The target is a restriction endonuclease type IV Mrr domain-containing protein, possibly just one domain of it.

Target sequence: MVNSRNKGAAFERFIVNKINNYFSSNNIDKRVKRNLDQYQEKGQADIYLDNFAIECKRYKAGSNMPRNNWWTQTLESAGDKYIPILIWKYDRQKIQCIVPAWLVSDVPRSNKITMMCPLTDLCENMDEILQKAHGC

Starting minibinder: MIGIRFRKGGREFYLSAEDPEDADALLLAALSIYGREDEDPKLRRQFREALRSRASGKSIAEIIEELAKINEEARRFVRRLLEQLEQ

Predicted structure:
């Protein structure tokens, strides 16, 4: 049986690779990697990209909804400095995301209003999302 | 936690807020997305202009009333959102 630490690390690497493949395919001179300080310091995000702090959760089984504390943990890791993004995967389910709604709409910046969507939908809007991060 | 969901342009949208006091902000976010996703540029403009009036002091009730007058589909959409927030 694969322990949960290895499964989580593999998921983080998958997300990093997906982001870097997007950059390469679009000739964007950026590259991310896993934040290894997360194992030695509390309050660290799993991946940092520009103004984003990304929290990744990988579990065997669950409902079609995230666990209650995951968004709160994501907000804590992001603090005031970063834009929070939560990405998770349960076995046999799509990779899901929670992002602040202001990233994908024309509303005031607030992390209190969120949108849940599959990772594929988020990738389809990646250009807009990256532009809003730069406008911080 | 409160939430709303809707479909527009063949896509499904799930929005949520942690506290009921954020219901107005949640509603405004849903209306913003709904207007952005409309194929008719006139409707996109009408939604955008109505929503921008929030910054100049219009209440959400006034904005909702204005949007509901655009056409029957907009009126039904607003009604459906409000019904979800009452659950």
């Amino acid at each position: 049986m694969v322990n949960s630490r290895n499964k989580g690390a593999a998921f983080e690497r998958f997300i990093v690779n997906k982001i870097n493949n997007y950059f390469s395919s679009n000739n964007i001179d950026k590259r991310v990697k896993r934040n290894l300080d997360q194992y030695q310091e509390k309050g660290q995000a799993d991946i940092y990209l520009d103004n984003f702090a990304i929290e990744c959760k990988r579990y065997k089984a669950g409902s079609n909804m995230p666990r209650n504390n995951w968004w709160t943990q994501t907000l804590e890791s992001a603090g005031d400095k970063y834009i929070p993004i939560l990405i998770w995967k349960y076995d046999r389910q799509k990779i899901q995301c929670i992002v602040p709604a202001w990233l994908v709409s024309d509303v005031p910046r607030s992390n209190k209003i969120t949108m849940m969507c599959p990772l594929t939908d988020l990738c389809e809007n990646m250009d807009e999302i990256l532009q809003k991060a730069h406008g911080c | 936690m409160i939430g709303i969901r809707f479909r527009k342009g063949g896509r499904e949208f799930y929005l949520s807020a942690e506290d009921p006091e954020d219901a107005d902000a949640l509603l405004l976010a849903a209306l913003s997305i709904y207007g952005r996703e409309d194929e008719d540029p006139k409707l996109r403009r009408q939604f955008r202009e109505a929503l921008r009036s929030r910054a100049s002091g219009k209440s959400i009730a006034e904005i909702i009333e204005e949007l509901a007058k655009i056409n029957e589909e907009a009126r039904r959409f607003v009604r459906r959102l409000l019904e979800q927030l009452e659950q």

Every structure and outcome here is a computer prediction of the interface, and none is a lab measurement.

## Mutant 1: L26->I

L26, in the binder's first helix, rests against I113 in a target loop. In the prediction, L26->I appears to compromise binding severely, leaving no reliable placement for the binder. Isoleucine is just as hydrophobic, but it branches closer to the backbone and is less comfortable in a helix, so shape probably matters here. The starting design remains the running best.

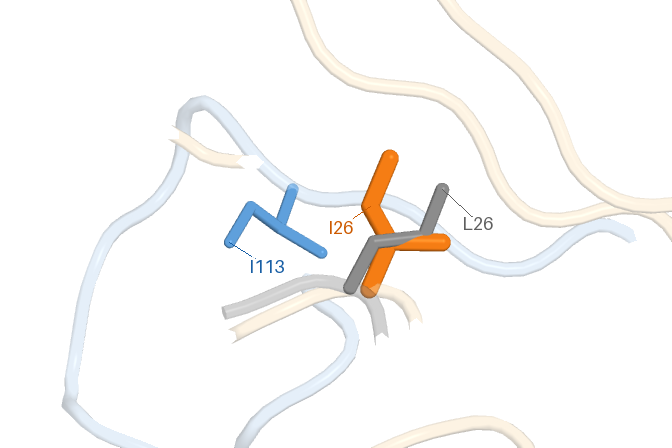
L26->I beside target I113, with the old side chain gray, the new one orange and target residues blue. In every panel, a dashed line is a polar contact in that particular model; the text goes by what most predictions agree on, which may be fewer bonds.

## Mutant 2: S16->A and A25->E

S16, in the binder's second strand, pairs its backbone with target T114 and also hydrogen bonds to it through its hydroxyl. A25, in the first helix, contacts target I113. Against the target, this variant is predicted to perform better than the running best.

A16 keeps the pairing, and its backbone makes a further hydrogen bond to T114, so the hydroxyl seems dispensable. E25 still lies against I113, plausibly using the nonpolar stem of its side chain. Either edit could be responsible, and both carry forward.

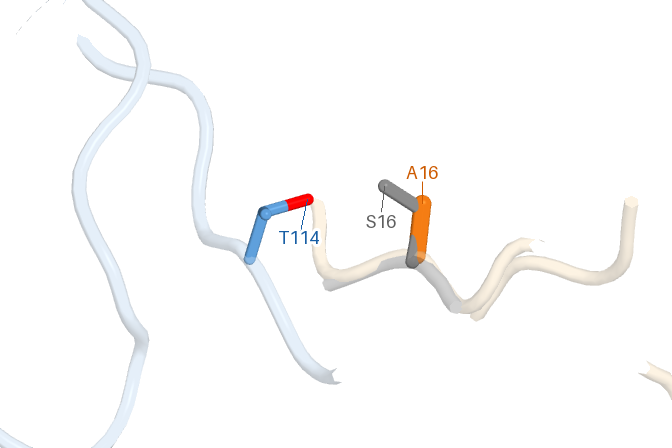
S16->A next to target T114.

## Mutant 3: Y14->G

Y14, in the second strand, forms a backbone hydrogen bond with target M116 and lays its ring against that methionine. In this binder, Y14->G is predicted to reduce binding drastically, and no dependable complex emerges. Glycine could still make the backbone bond, but it removes the ring and makes the strand more flexible, both likely costs. The edit is dropped.

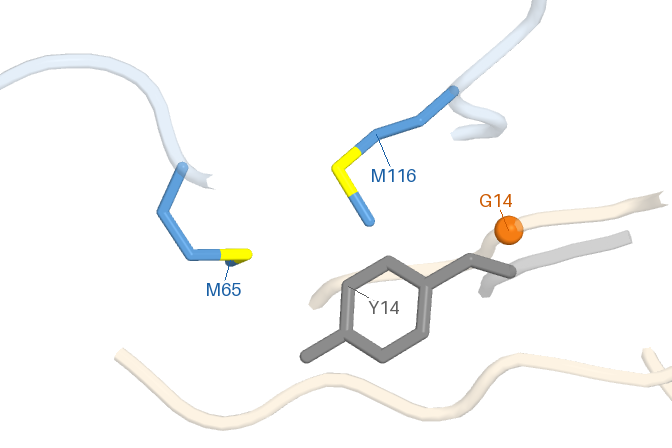
Y14->G with target M65 and M116.

## Mutant 4: A55->I

A55 sits in the binder's second helix and has no consistent contact with the target. In simulations of the complex, the A55->I variant is predicted to bind more favorably than the running best, and it takes over that role.

I55 makes no lasting contact either, and binder F13 loses its packing against target M115, so the contacts don't explain the gain. Better packing within the binder is one possibility.

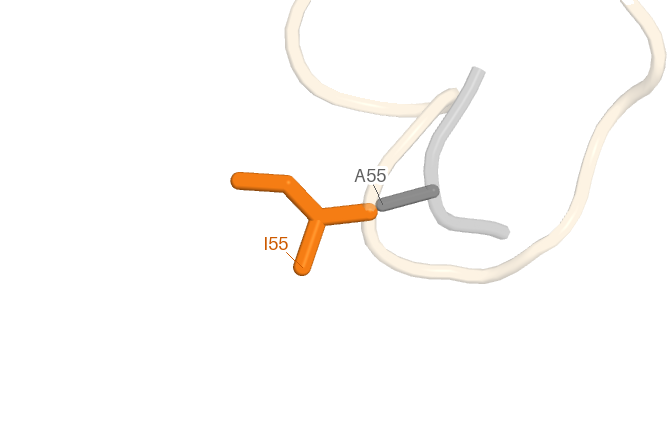
A55->I, with no target residue near enough to draw.

## Mutant 5: Y14->M and L15->H

In the running best, Y14 contacts target M65 and M116 and pairs with the M116 backbone, while its strand neighbor L15 rests on target M115. The double variant loses a great deal of predicted affinity and has no trustworthy pose.

Methionine replaces a flat ring with a flexible chain, and histidine puts a polar group against a nonpolar partner. Either could disrupt the strand's fit, and neither is kept.

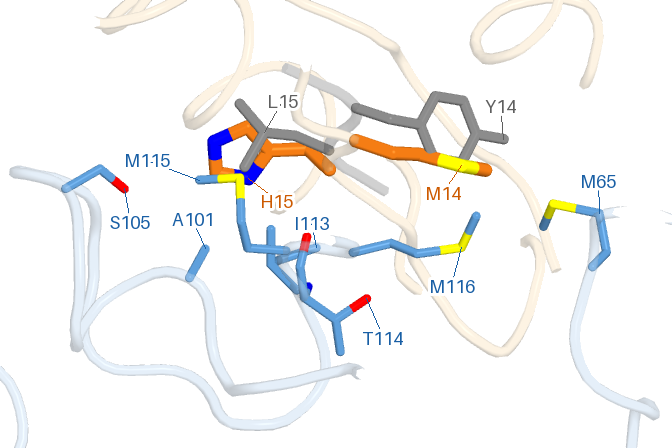
Y14->M and L15->H with target M65, A101, S105 and I113 through M116.

## Mutant 6: F13->N

F13, also in the second strand, only grazes target M115. The computed verdict on F13->N is strongly affinity-reducing.

N13 grazes M115 too, so the contacts offer little explanation. Asparagine is polar and a poor strand former, and it may unsettle the segment that presents binder residues 14 to 16. F13 stays.

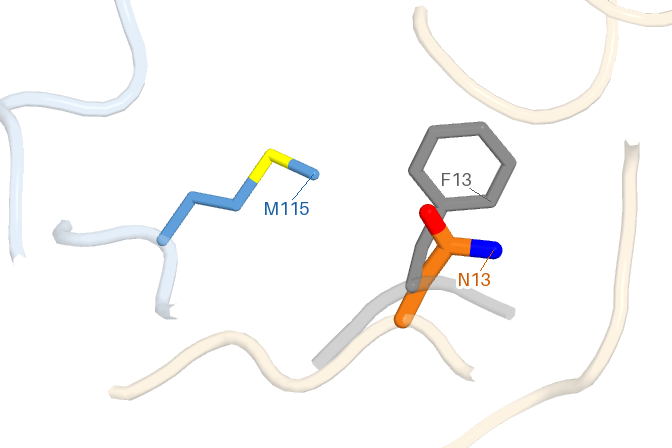
F13->N near target M115.

## Mutant 7: L15->F and R48->E

L15 lies against target M115, and R48, in the second helix, forms a salt bridge with target D106. By the prediction, this pair appears to compromise binding badly.

F15 keeps M115 and reaches target A101, but E48 has no stable contact, and binder R36 no longer packs against target S105. Facing an aspartate with another negative charge is an obvious suspect, though the larger ring could also crowd the strand. Both edits are discarded.

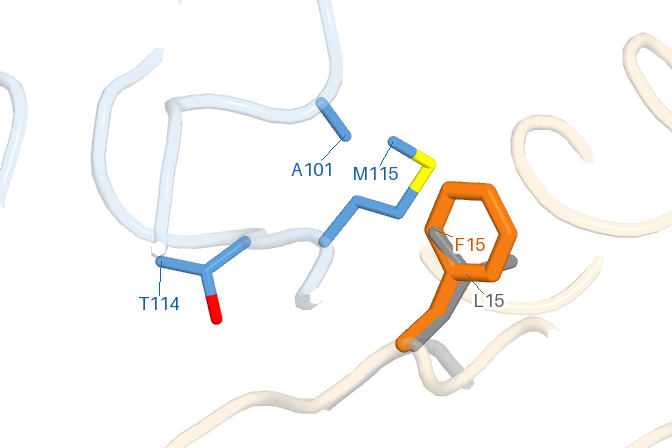
L15->F with target A101, T114 and M115.

## Mutant 8: R11->K, Y14->F and A29->N

R11, in the second strand, brushes target D121 and N125. Y14 contacts target M65 and M116, and A29, in the first helix, meets target V107. This variant is predicted to perform worse than the running best and is not kept.

F14 preserves the tyrosine's contacts, K11 has no persistent partner, and N29 touches target V107 and I113. Binder F13 regains target M115, while binder R36 loses its packing on target S105. A polar amide between hydrophobic residues may be costly, but no single edit can be blamed.

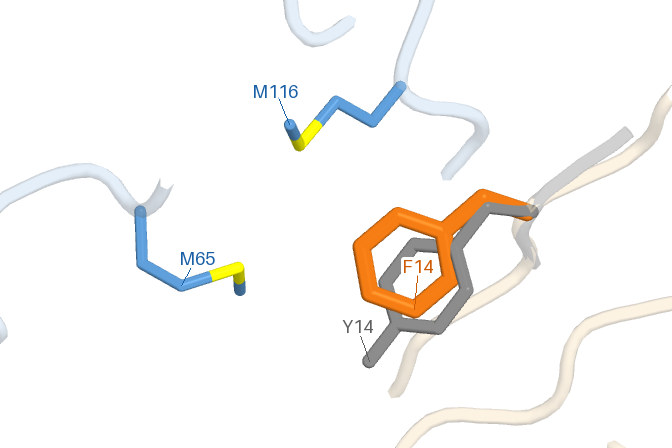
Y14->F with target M65 and M116.

## Mutant 9: R11->K and A29->N

Here Y14 stays, and the edits fall only on R11, lightly touching target D121 and N125, and A29, against target V107. In this binder, the pair reduces predicted binding, so the running best stands.

K11 again lacks a partner, N29 again meets target V107 and I113, and binder F13 regains target M115. The previous loss therefore doesn't require Y14->F, though the two remaining edits are still confounded.

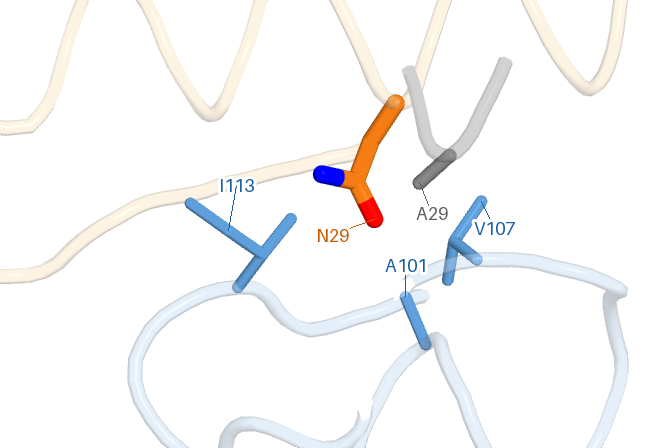
A29->N with target A101, V107 and I113.

## Mutant 10: A16->S and Y34->F

A16 hydrogen bonds to target T114 through its backbone, and Y34, in the first helix, has no regular target contact. In the modelled complex, this variant binds far less favorably than the running best.

S16 recovers its original hydrogen bond to T114, F34 stays off the target, and binder R36 loses its packing on target S105. The result fits a preference for alanine at 16, but the Y34 hydroxyl could equally matter within the binder. Neither edit is kept.

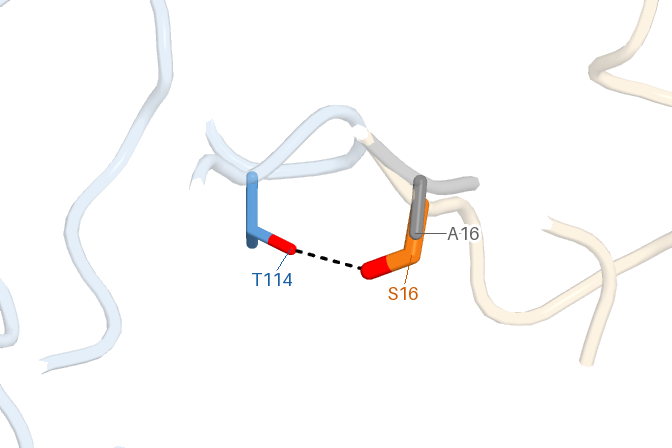
A16->S next to target T114.

## Mutant 11: R11->T and L26->A

R11 skims target D121 and N125, and L26 sits against target I113. The variant loses much of its predicted affinity, with no credible docked arrangement, and is set aside.

Alanine removes most of the leucine's hydrophobic surface. Together with L26->I, this suggests that position 26 needs leucine's size and shape, although R11->T may contribute.

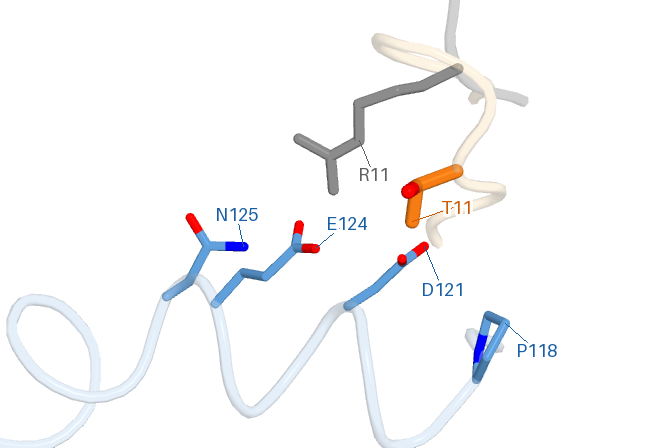
R11->T laid onto the earlier design's pose, with target P118, D121, E124 and N125.

## Mutant 12: D22->Y, S32->Y and R48->Y

D22, in a binder loop, contacts target K112. S32, in the first helix, hydrogen bonds to the backbone of target D106, whose side chain forms the salt bridge with R48. The trio is predicted to be strongly affinity-reducing and is dropped.

Y22 touches target K112 and I113, Y32 spreads over target V104 to D106, and Y48 hardly reaches D106. The hydrogen bond and salt bridge are gone. Binder L26 also leaves target I113, and binder I33 and R36 lose their packing on target S105. The bulky rings probably push the first helix out of position.

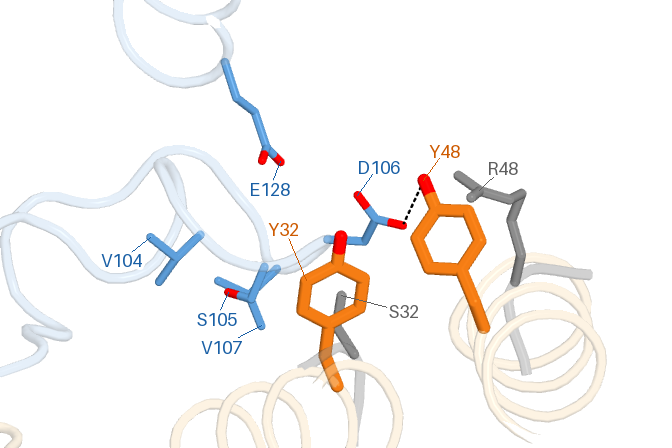
S32->Y and R48->Y with target V104 through V107 and E128.

## Mutant 13: A16->G and S32->D

A16 pairs with target T114, and S32 hydrogen bonds to the target D106 backbone. In the prediction, these edits appear to compromise binding, and neither carries forward.

G16 keeps the backbone bonds, but D32 only skims target D106, V107 and P108. Binder R36 loses its contacts with target V104 and S105 and its salt bridge to target E128. New contacts from binder F13, E18 and E25 to target M115, W71 and S110, respectively, evidently don't compensate. Repulsion between D32 and D106 may shift the helix, and glycine may loosen the strand.

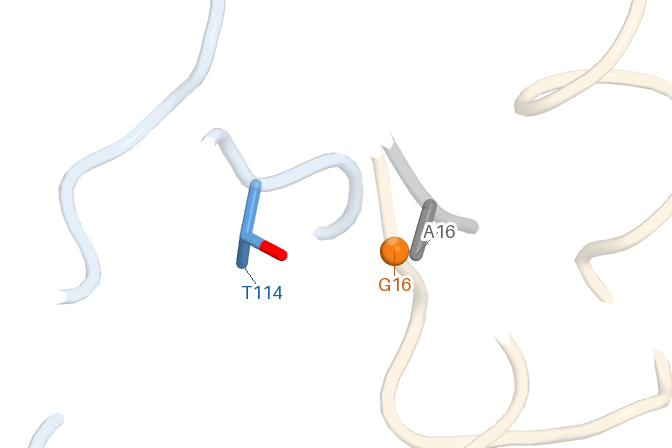
A16->G next to target T114.

## Mutant 14: R11->K, Y14->F and L51->V

R11 brushes target D121 and N125, Y14 lies against target M65 and M116, and L51, in the second helix, has no sustained target contact. This variant is predicted to outperform the running best, so all three edits carry forward.

K11 grazes target E124, F14 keeps the tyrosine's contacts, and V51 now meets target D106 and V107. Binder L28, R48 and R54 gain packing on target V107, D106 and P108, respectively, while binder A29 eases off V107. The smaller valine may let the second helix settle against this loop. That is an inference, since L51->V is not tested alone.

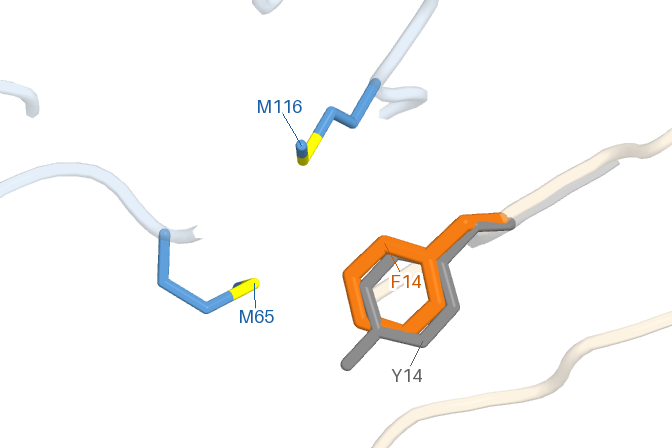
Y14->F with target M65 and M116.

## Mutant 15: R54->A

R54, in the second helix, now rests against target P108. In this binder, R54->A is predicted to reduce binding.

A54 makes no lasting contact, binder R48 loses its packing on target D106, and binder V51 leaves target V107. Binder A29, I33 and I55 pick up target V107, V104 and P108, respectively, without making up the difference. Arginine's long side chain probably helps seat the helix against the proline, and R54 stays.

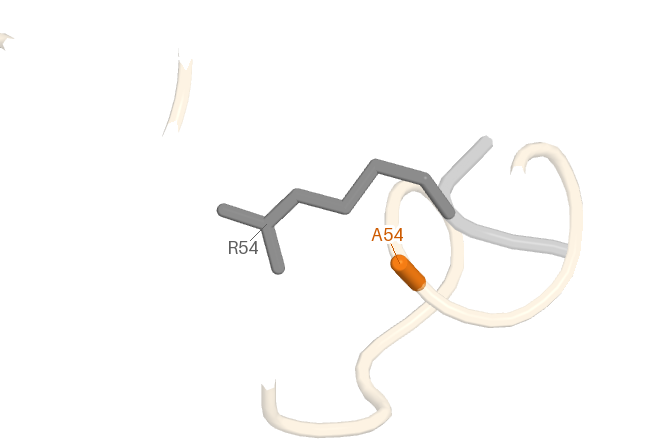
R54->A with the old binder laid onto the new pose and no target residue close enough to draw.

## Mutant 16: K8->A, E21->K and D38->S

K8 is in the binder's first strand, and E21 and D38 are in loops. None holds a contact with the target. In simulations, this variant is predicted to bind about as favorably as the running best, which stays in place.

The replacements also stay off the target, which likely explains the tolerance. Binder I33 loses its packing on target S105, and binder R48 and V51 lose theirs on target D106, at no clear cost.

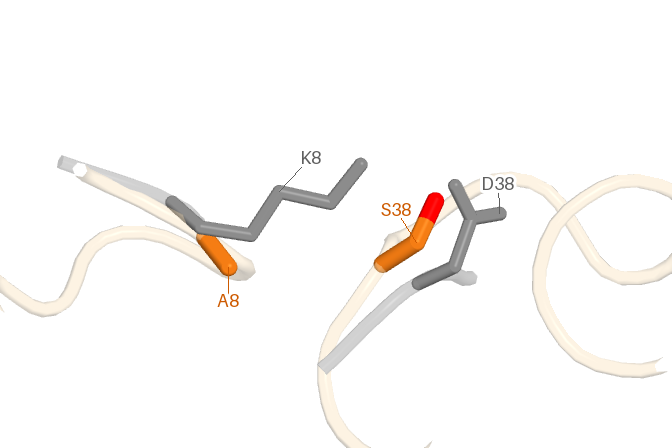
K8->A and D38->S, with no target residue within drawing range.

## Mutant 17: D19->N and A29->N

D19, in a binder loop, has no steady partner on the target, and A29 now only brushes target A101, S105, V107 and I113. The variant roughly keeps its predicted affinity and does not replace the running best.

N19 remains out of contact. N29 packs against target A101, V107 and I113 and hydrogen bonds to target S105. Binder E25 gains a hydrogen bond to target S110, and binder S32 and I33 gain packing on target S105 and V104. The cost of burying an amide may offset these additions.

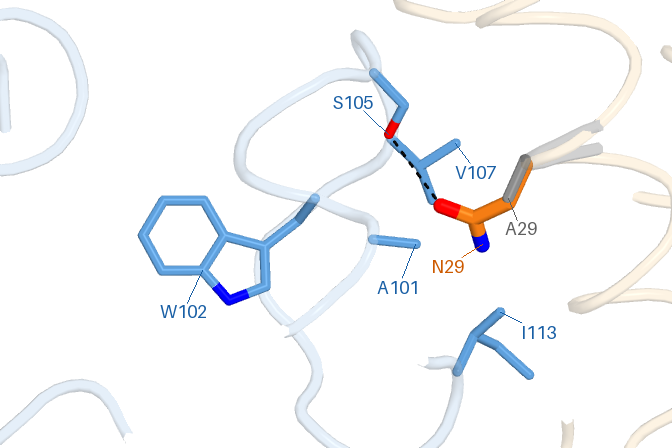
A29->N with target A101, W102, S105, V107 and I113.

## Mutant 18: A29->N

This edit alone replaces A29, with its light touch on target A101, S105, V107 and I113. The computed verdict is roughly affinity-neutral, and the running best is unchanged.

The same new contacts appear, while binder D22 loses target K112, so D19->N seems to have mattered little. The earlier losses with A29->N came alongside R11->K and before L51->V, and may reflect that different setting. Extra contacts do not guarantee a better prediction.

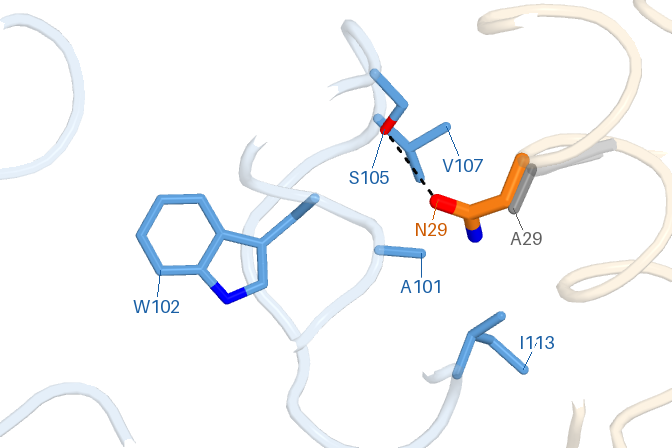
A29->N surrounded by target A101, W102, S105, V107 and I113.

## The overall best design

Mutant 14 is the overall best, carrying R11->K, Y14->F, S16->A, A25->E, L51->V and A55->I. It is predicted to bind far better than the start, with a confidently modelled interface.

Final sequence: MIGIRFRKGGKEFFLAAEDPEDADELLLAALSIYGREDEDPKLRRQFREAVRSRISGKSIAEIIEELAKINEEARRFVRRLLEQLEQ

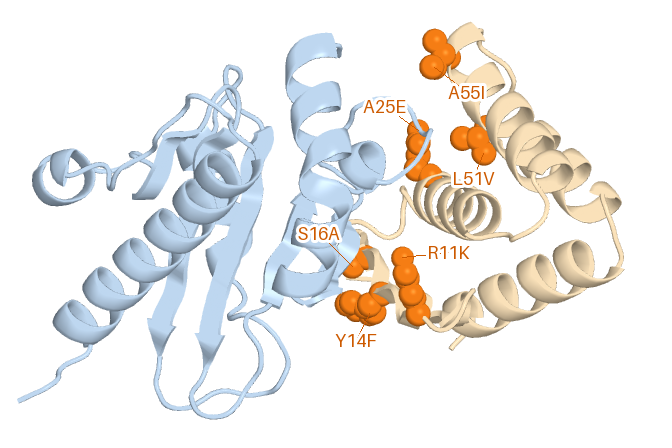
The whole final complex, with the target pale blue, the binder pale orange and side chains that differ from the start as orange spheres.

## What this target wants

The predictions favor a binder strand paired with target T114 to M116. They favor an aromatic ring at binder position 14 against target M65 and M116, leucine at 15 against target M115, and alanine at 16, where the backbone does the bonding. Phenylalanine at 13 is worth keeping despite its slight contact.

In the first helix, they favor leucine at 26 against target I113 and a small hydrogen bond donor, serine, at 32 beside the target D106 backbone. Binder L28 and I33 contact target V107 and S105, and binder R36 bridges to target E128 despite the nearby positive charge of target K132. Those three are never edited, so their importance is inferred.

In the second helix, the predictions favor arginine at 48 near target D106, compact valine at 51 against target D106 and V107, and arginine at 54 against target P108. Isoleucine at 55 helps without a steady contact.

They disfavor glycine at 14, asparagine at 13 and isoleucine at 26. Variants that reshape position 15, shrink position 26, or put acidic or bulky aromatic residues at 32 or 48 also fare poorly, though that evidence comes from combined edits.